# Reshaping a minibinder for cytochrome c oxidase subunit 6

A phenylalanine, set in a loop just after two aspartates, marked this site on fungal mitochondrial cytochrome c oxidase subunit 6. Facing it was a three-helix minibinder of 72 residues. All structures and binding effects here were predicted by a model, and experiments might show something different.

Target sequence: MVVFASRNVSTYDPHSAARRAYSAQTEESYEDFNRRYTAAFESVDDLFELQRNLNNCFAYDMTPSVETVTAALHACRRVDDFATAVRVFEAVKEKTNAQQYGEYMAALKPVKEELSIPTKEELGL

Starting binder: MEEEIEKRAKYIKRHEKRLAKMDTEDIEYEIRIYRGLIKRFPDSNRRKYFIELLAILEAILIAAKAKKRKKQ

Modelled complex:
Amino acid sequence: MVVFASRNVSTYDPHSAARRAYSAQTEESYEDFNRRYTAAFESVDDLFELQRNLNNCFAYDMTPSVETVTAALHACRRVDDFATAVRVFEAVKEKTNAQQYGEYMAALKPVKEELSIPTKEELGL
Amino acid sequence: MEEEIEKRAKYIKRHEKRLAKMDTEDIEYEIRIYRGLIKRFPDSNRRKYFIELLAILEAILIAAKAKKRKKQ
């Protein structure tokens, strides 16, 4: 299992005037978050940059959109990192409940089939 | 053909560097992934890459386990 950064996000810190300013800068809209990471994954051409972007992306409290996950899967195949591609599905599973995960996997089915990326369950793991 | 061999060697070398930093548990999981990929896609044009990466992972795991046994 790919270990992404902790999902524990401080909800409030009473000494946080600087943190609120920082949070305001990092509380970009969901659309801006996904646009930024979709672009980041589209530009990845290296194994270390792939892992760095995945760790950073999945560290946010927001769950990446289907579009962002699709770009991440393409990046995995572009650098031929098949193990990481399998792990992307696990990362989505960890950030979602069962219903949401089912919706994600249904939407990701075309790219999963195009790229021939199995789930951990399809590998019998 | 010769350029593809060099590209593959460079790719494998970068994987070795990344894999050398992994915990034993993560190495064991990646081994299971590559074994599954080989079994699931026996006719893949990537099969040689999967086999090479698996061999590297197994060697790294053996070395890591030898270190643990020495510490006991």
């Amino acid at each position: 299992m790919v270990v992404f950064a902790s999902r524990n996000v401080s909800t409030y810190d009473p000494h946080s005037a600087a943190r609120r300013a920082y949070s305001a800068q990092t509380e970009e809209s969901y659309e801006d978050f996904n646009r930024r990471y979709t672009a980041a994954f589209e530009s990845v051409d290296d194994l270390f940059e792939l892992q760095r972007n995945l760790n950073n992306c999945f560290a946010y409290d927001m769950t990446p959109s289907v579009e962002t996950v699709t770009a991440a899967l393409h990046a995995c195949r572009r650098v031929d990192d098949f193990a990481t591609a399998v792990r992307v599905f696990e990362a989505v599973k960890e950030k979602t409940n069962a219903q949401q995960y089912g919706e994600y996997m249904a939407a990701l089915k075309p790219v999963k089939e195009e790229l021939s990326i199995p789930t951990k369950e399809e590998l019998g793991l | 053909m010769e350029e593809e061999i060099e590209k593959r060697a460079k790719y494998i070398k970068r994987h070795e560097k990344r894999l050398a930093k992994m915990d034993t548990e993560d190495i064991e999981y990646e081994i299971r992934i590559y074994r599954g990929l080989i079994k699931r896609f026996p006719d893949s044009n990537r099969r040689k890459y999967f086999i090479e990466l698996l061999a590297i992972l197994e060697a790294i795991l053996i070395a890591a386990k030898a270190k643990k046994r020495k510490k006991q």

That phenylalanine, target F82, initially met binder L37, R46 and F50. The binder's first helix lay against target L47, F48 and D80, while its second crossed target A83 and R87 toward P118 and L123. Each variant was made from the best design so far, called the template, and compared with it.

## 1. F50N

F50N, in the binder's third helix, left predicted binding about the same. The phenylalanine had rested against target F82, which the smaller, polar asparagine only grazed. Binder Y34 gained a hydrogen bond to the backbone of target F82, perhaps compensating. The mutation was not kept.

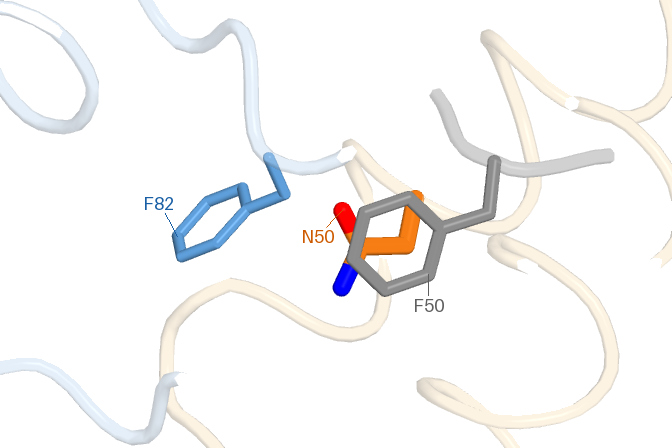
F50N beside target F82, with the old side chain in gray, the new one in orange and the target in blue. These views use one predicted model apiece and draw its polar contacts as dashes; only those that persist from model to model count as bonds in the text.

## 2. R32E, R40A and F41Q

Combining R32E and R40A in the second helix with F41Q in the following loop made no appreciable difference in silico. Binder position 32 still touched target L125, but position 40 let go of target L123, and position 41 of S116 and P118. New contacts, including a hydrogen bond from binder Y29 to target E90, may have offset the losses. The template stayed.

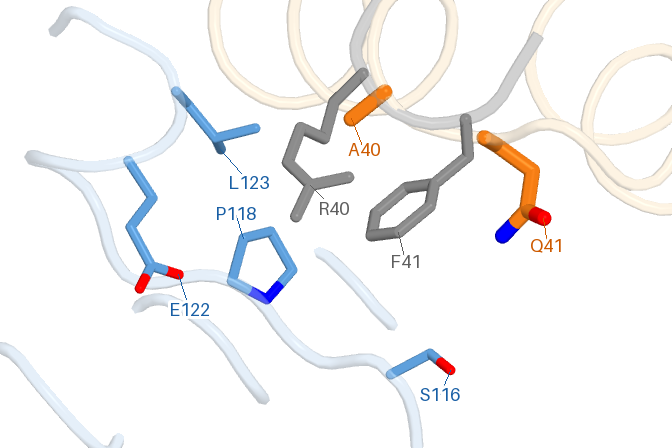
R40A and F41Q near target S116, P118, E122 and L123.

## 3. H15R, D26K and R32H

H15R in the first helix, with D26K and R32H in the second, was predicted to weaken binding and was dropped. Binder H15 had leaned on target L47, and binder R32 on target L125. The variant could not be placed reliably, though reversing the charge of binder D26 near target R87 may have introduced repulsion.

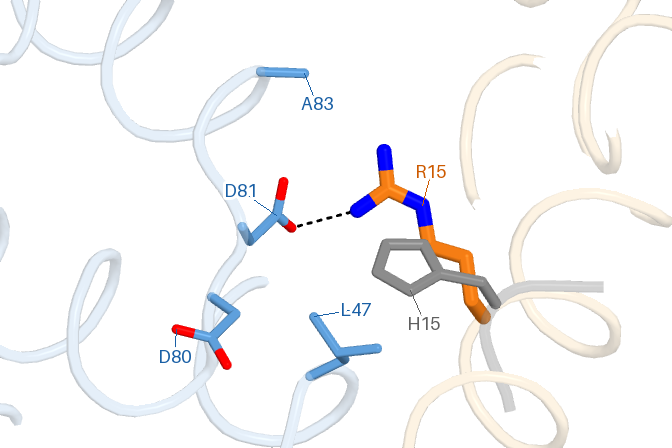
H15R with target L47, D80, D81 and A83.

## 4. R18F

The first-helix mutation R18F was predicted to strengthen binding. Like the arginine, the phenylalanine lay against target F48 and Q51, but an uncharged ring probably suited that aromatic neighbor better. Binder Y49 also gained a hydrogen bond to the backbone of target D80. This variant became the template.

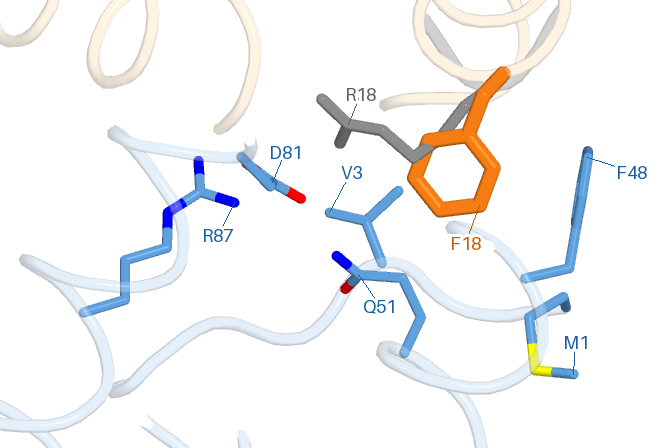
R18F among target M1, V3, F48 and Q51.

## 5. Y29F, G36D and F50L

With Y29F and G36D in the second helix and F50L in the third, the binder was predicted to bind far worse. The original residues had met target R87, L123 (faintly) and F82, respectively. An aspartate beside a leucine might have been costly, but without a dependable structure the cause remained open. All three were discarded.

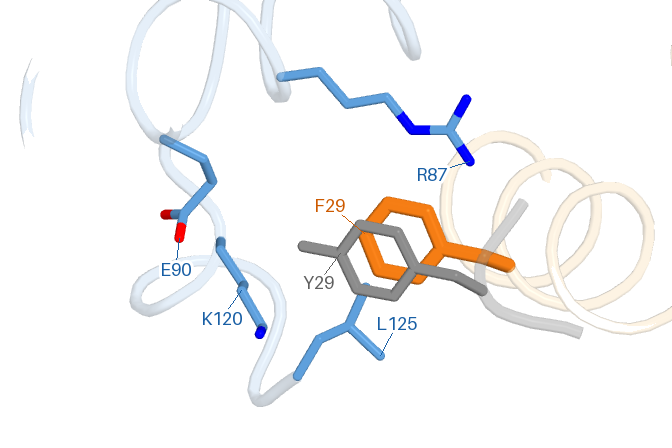
Y29F near target R87, E90, K120 and L125.

## 6. G36A

G36A, in the second helix, underperformed in silico and was set aside. The added methyl group reached target L123, which glycine had hardly touched. Meanwhile, binder R40 left that leucine and hydrogen-bonded to the backbone of target E122. Filling a small gap may thus have displaced a more useful contact.

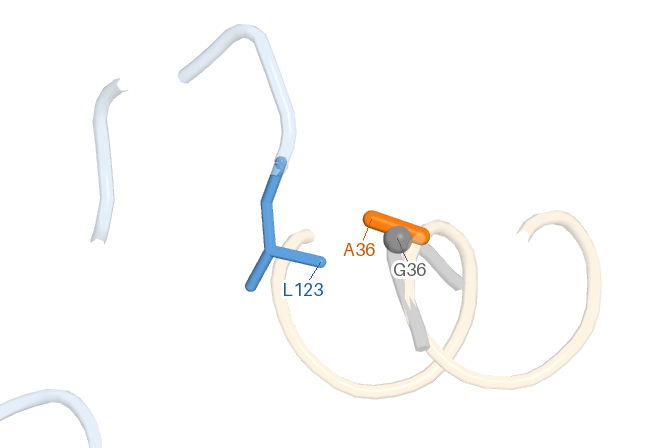
G36A next to target L123.

## 7. Y34N

The modelled interface deteriorated with Y34N in the second helix. Tyrosine had covered target A83, whereas asparagine scarcely reached it. Binder Y11 also lost target V79, and binder Y49 no longer lay against target D80, suggesting that the ring helped seat the neighboring helices. The template kept Y34.

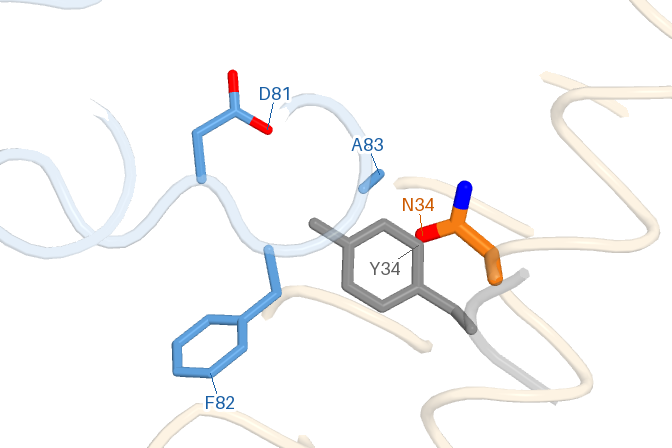
Y34N beside target D81, F82 and A83.

## 8. D23E, Y29H and I33L

D23E in the first loop, together with Y29H and I33L in the second helix, was predicted to weaken binding greatly. Binder D23 had brushed target R7, while the helical pair had rested on target R87 and A83. No trustworthy arrangement emerged to show which mutation mattered, and none was retained.

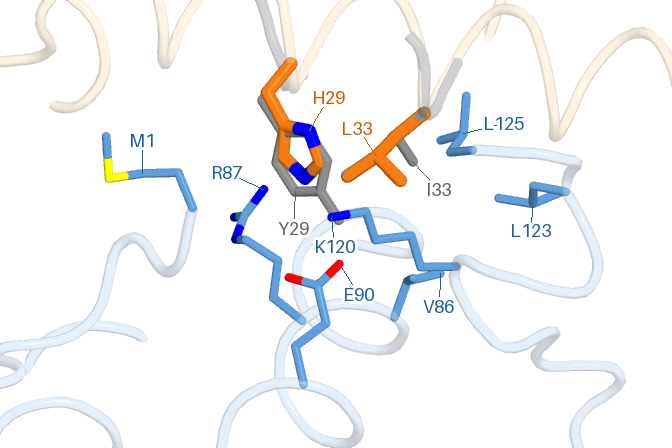
I33L and Y29H with target V86, R87, E90 and L123.

## 9. Y11L, Y29I and L37T

The variant carrying Y11L, Y29I and L37T, across the first two helices, underperformed badly in silico and was dropped. Binder Y11 had hydrogen-bonded to the target backbone at V79 and D80, binder Y29 had met target R87, and binder L37 had nestled among target F82, P118 and L123. Smaller, polar threonine may have suited that hydrophobic patch poorly, but the new placement was too uncertain to tell.

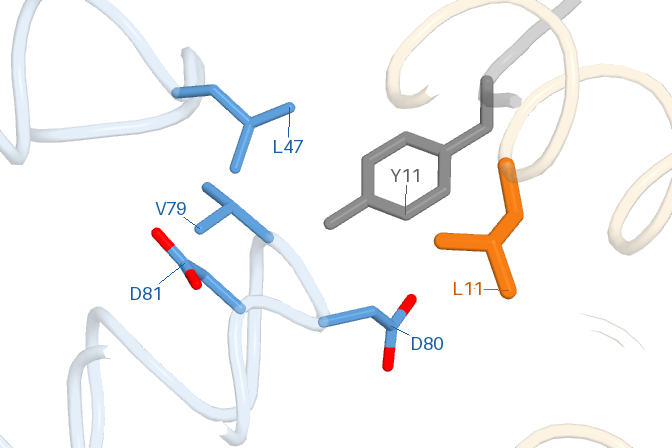
Y11L near target L47, V79, D80 and D81.

## 10. R14K, M22L and E30D

The modelled interface improved with R14K in the first helix, M22L in the adjoining loop and E30D in the second helix. Binder E30 had formed a salt bridge with target R87 while sitting close to the negatively charged target D81. The shorter aspartate kept the bridge and avoided that like charge, a plausible source of the gain.

Binder D26 also paired with target R87, binder L22 preserved the contact with target V3, and position 14 lost its bridge to target D46. All three mutations entered the template.

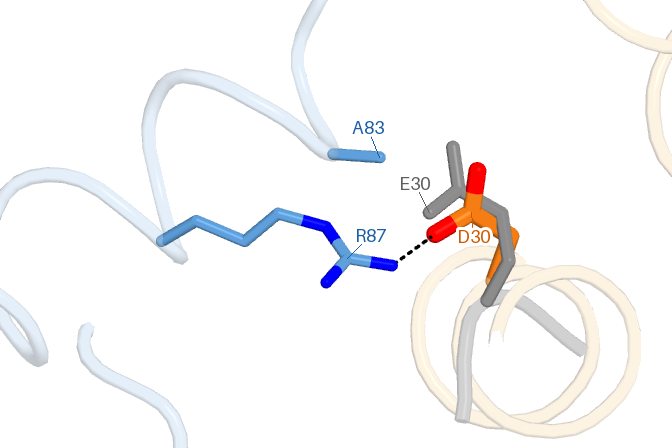
E30D facing target A83 and R87.

## 11. K10R, Y11V and Y49L

K10R and Y11V in the first helix, plus Y49L in the third, were predicted to strengthen binding greatly. Binder V11 still touched target D80 but gave up the tyrosine's hydrogen bond to its backbone, which binder H15 now engaged. Binder L49 also settled against D80, where Y49 had by then lost steady contact. Position 10 made no lasting contact either way.

Compact side chains may have fitted this target loop better, although no mutation was tested alone. All were carried forward.

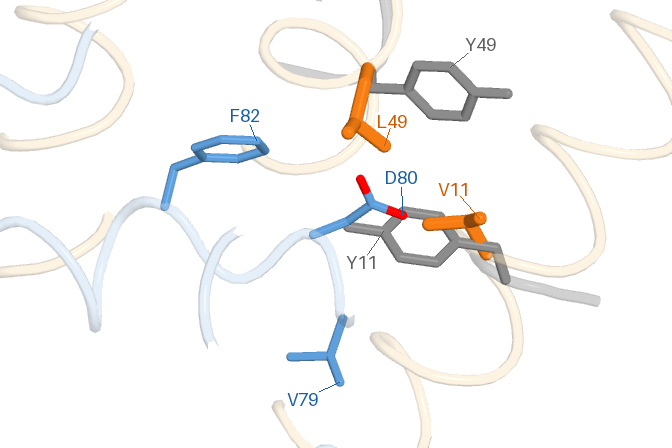
Y11V and Y49L around target V79, D80 and F82.

## 12. K7H, L19Y and R46D

A variant with K7H and L19Y in the first helix and R46D in the second loop outperformed the template in silico and replaced it. Binder R46 had sat near another positive charge, target R77. Aspartate turned that encounter into a salt bridge and still touched target F82, though it approached the like-charged target D80.

Binder H7 added a hydrogen bond to target D80, and binder K14 formed a bridge to target D46, so the benefit may have been shared. Binder Y19 only skimmed target A83.

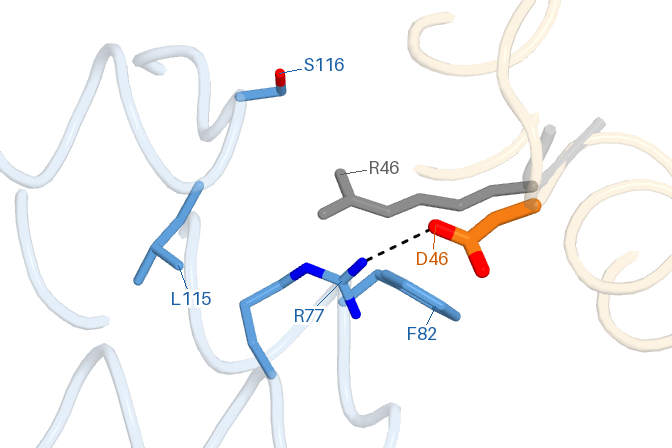
R46D with target R77, F82, L115 and S116.

## 13. D30Y, Y34W and D46W

The binder was predicted to bind worse with D30Y, Y34W and D46W, and the template stood. The large rings all found target surface, but the salt bridges to target R87 and R77 vanished, as did the hydrogen bond from binder Y34 to the backbone of target A83. Extra bulk and a new hydrogen bond to target T84 apparently could not repay those losses.

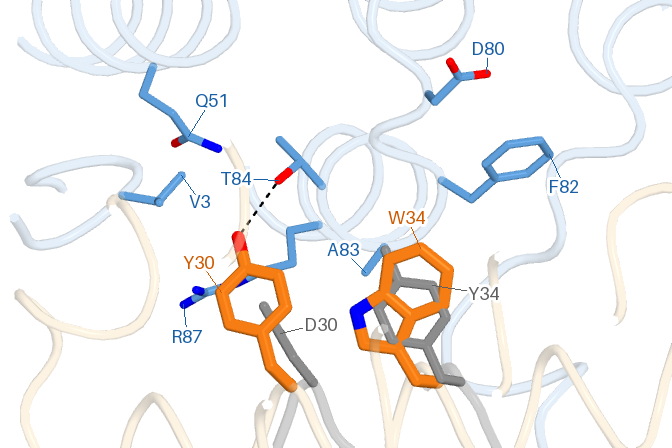
D30Y and Y34W near target F82, A83, T84 and R87.

## 14. Y29E, R40I and R69A

Predicted binding held roughly level with Y29E and R40I in the second helix and R69A in the third. Binder position 29 traded target R7 and R87 for a salt bridge with target K120, so a ring there seemed dispensable. Binder I40 lay against target P118 and L123, position 69 stayed out of contact, and binder H7 lost its hydrogen bond. The mutations were not adopted.

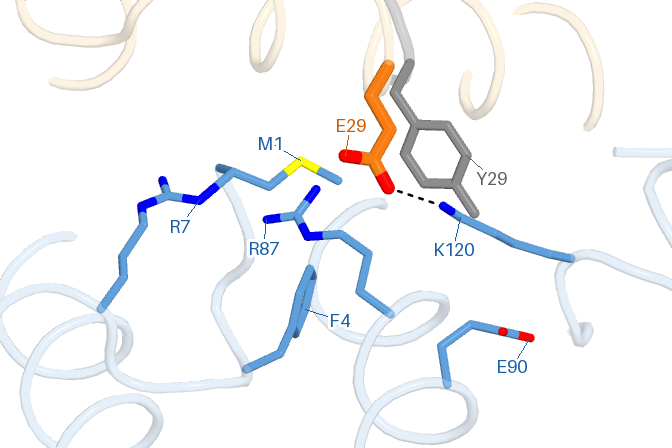
Y29E among target R7, R87, E90 and K120.

## 15. K14D, D23I and L49R

K14D, D23I and L49R together neither improved nor worsened the modelled interface appreciably. In the first helix, position 14 lost its salt bridge to target D46, while in the third, R49 gained one to target D80. Binder loop residue I23 made fuller contact with target N8. These changes may have cancelled out, and the template remained.

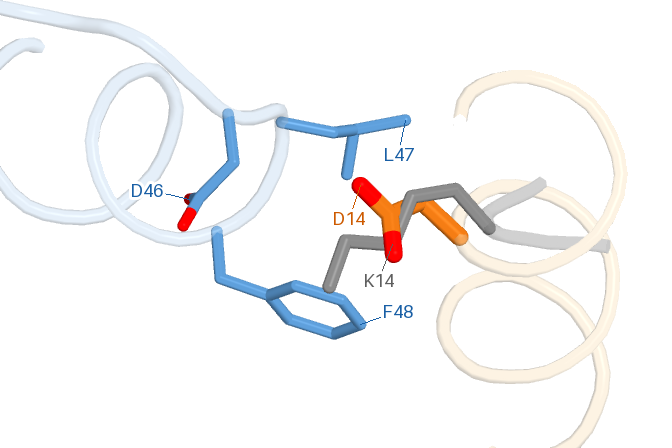
K14D beside target D46, L47 and F48.

## 16. F18V, Y29T and L37R

With F18V, Y29T and L37R, the modelled interface deteriorated sharply. Binder F18 had spanned target M1, V3, L47, F48 and Q51, but valine reached only L47. Binder R37 abandoned target P118 and brought a positive charge near target R77, while binder T29 still met target R87. Lost hydrophobic coverage and added repulsion probably both contributed. The variant was discarded.

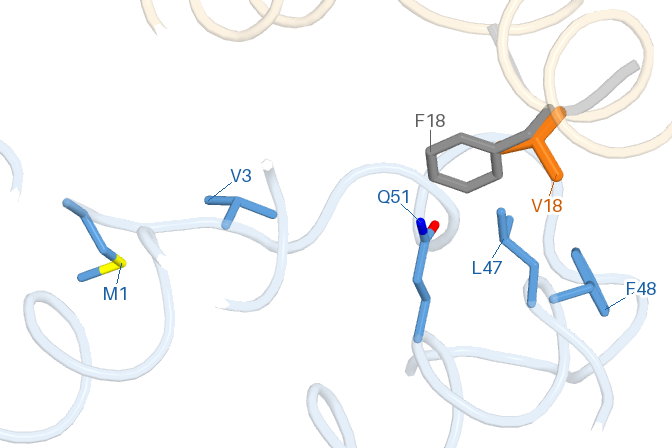
F18V with target M1, V3, L47, F48 and Q51.

## 17. V11I, D23E and D30E

V11I, D23E and D30E each added just one carbon, and the variant was predicted to bind much worse. Binder I11 still touched target D80, and binder E23 lost only a glancing contact with target N8. Binder E30 kept its bridge to target R87 but again approached target D81, supporting the idea that length mattered there. Binder H7 also lost its hydrogen bond. Nothing was carried forward.

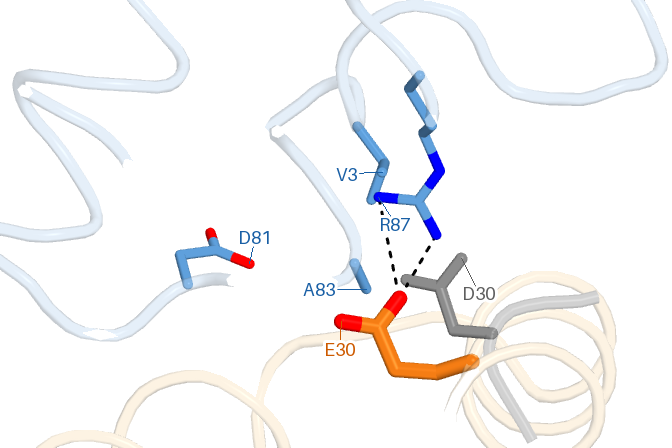
D30E near target D81, A83 and R87.

## 18. D26E, Y34K and L49F

D26E and Y34K in the second helix, with L49F in the third, underperformed by a wide margin in silico. Binder E26 preserved hydrogen bonding to target S6, but binder K34 lost the tyrosine's hold on target F82 and A83. Binder positions 46 and 49 also parted from F82, so uncovering that ring was a likely cause. The template was retained.

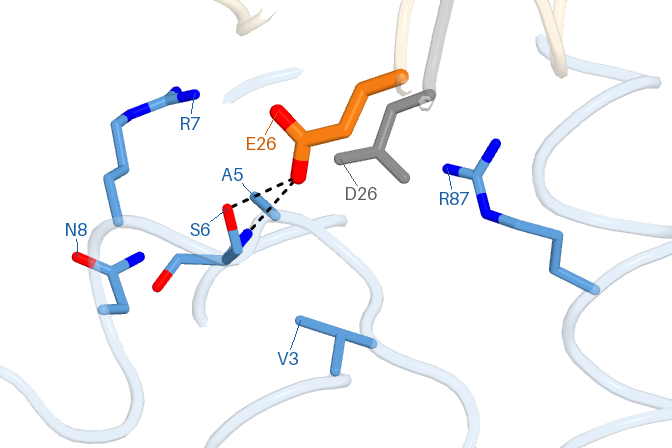
D26E beside target V3, S6, R7 and N8.

## What this target wants from a binder

The best design was variant 12, which accumulated K7H, K10R, Y11V, R14K, R18F, L19Y, M22L, E30D, R46D and Y49L. It was predicted to bind far better than the starting design, with a confidently modelled interface.

Final binder: MEEEIEHRARVIKKHEKFYAKLDTEDIEYDIRIYRGLIKRFPDSNDRKLFIELLAILEAILIAAKAKKRKKQ

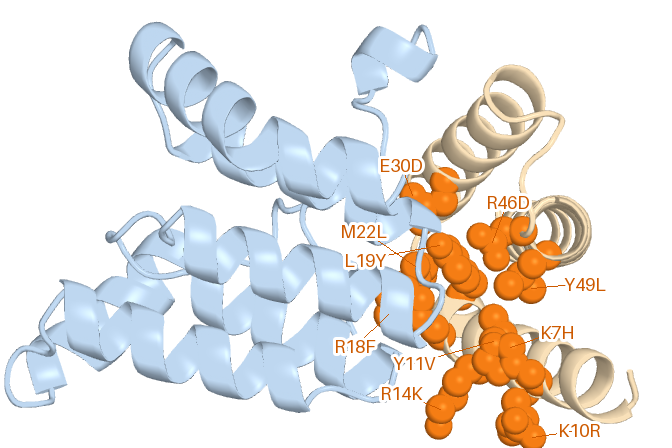
The final complex, with the target in pale blue, the binder in pale orange and side chains that differ from the start as orange spheres.

The predictions favored an aromatic ring at binder position 18, over target L47 and F48, and tyrosine at position 34, against target F82 and A83. Single mutations supported both choices, as well as glycine over alanine at position 36.

Evidence from combined mutations was less direct. It favored short acidic side chains at binder positions 30 and 46, paired with target R87 and R77, compact hydrophobic ones at binder positions 11 and 49 beside target D80, and leucine at binder position 37 against target P118. Binder positions 40 and 41 appeared more forgiving.

The predictions argued against uncovering target F82, extending an acid toward target D81, placing a positive charge near target R77, or trading the salt bridges to the target's arginines for bulk.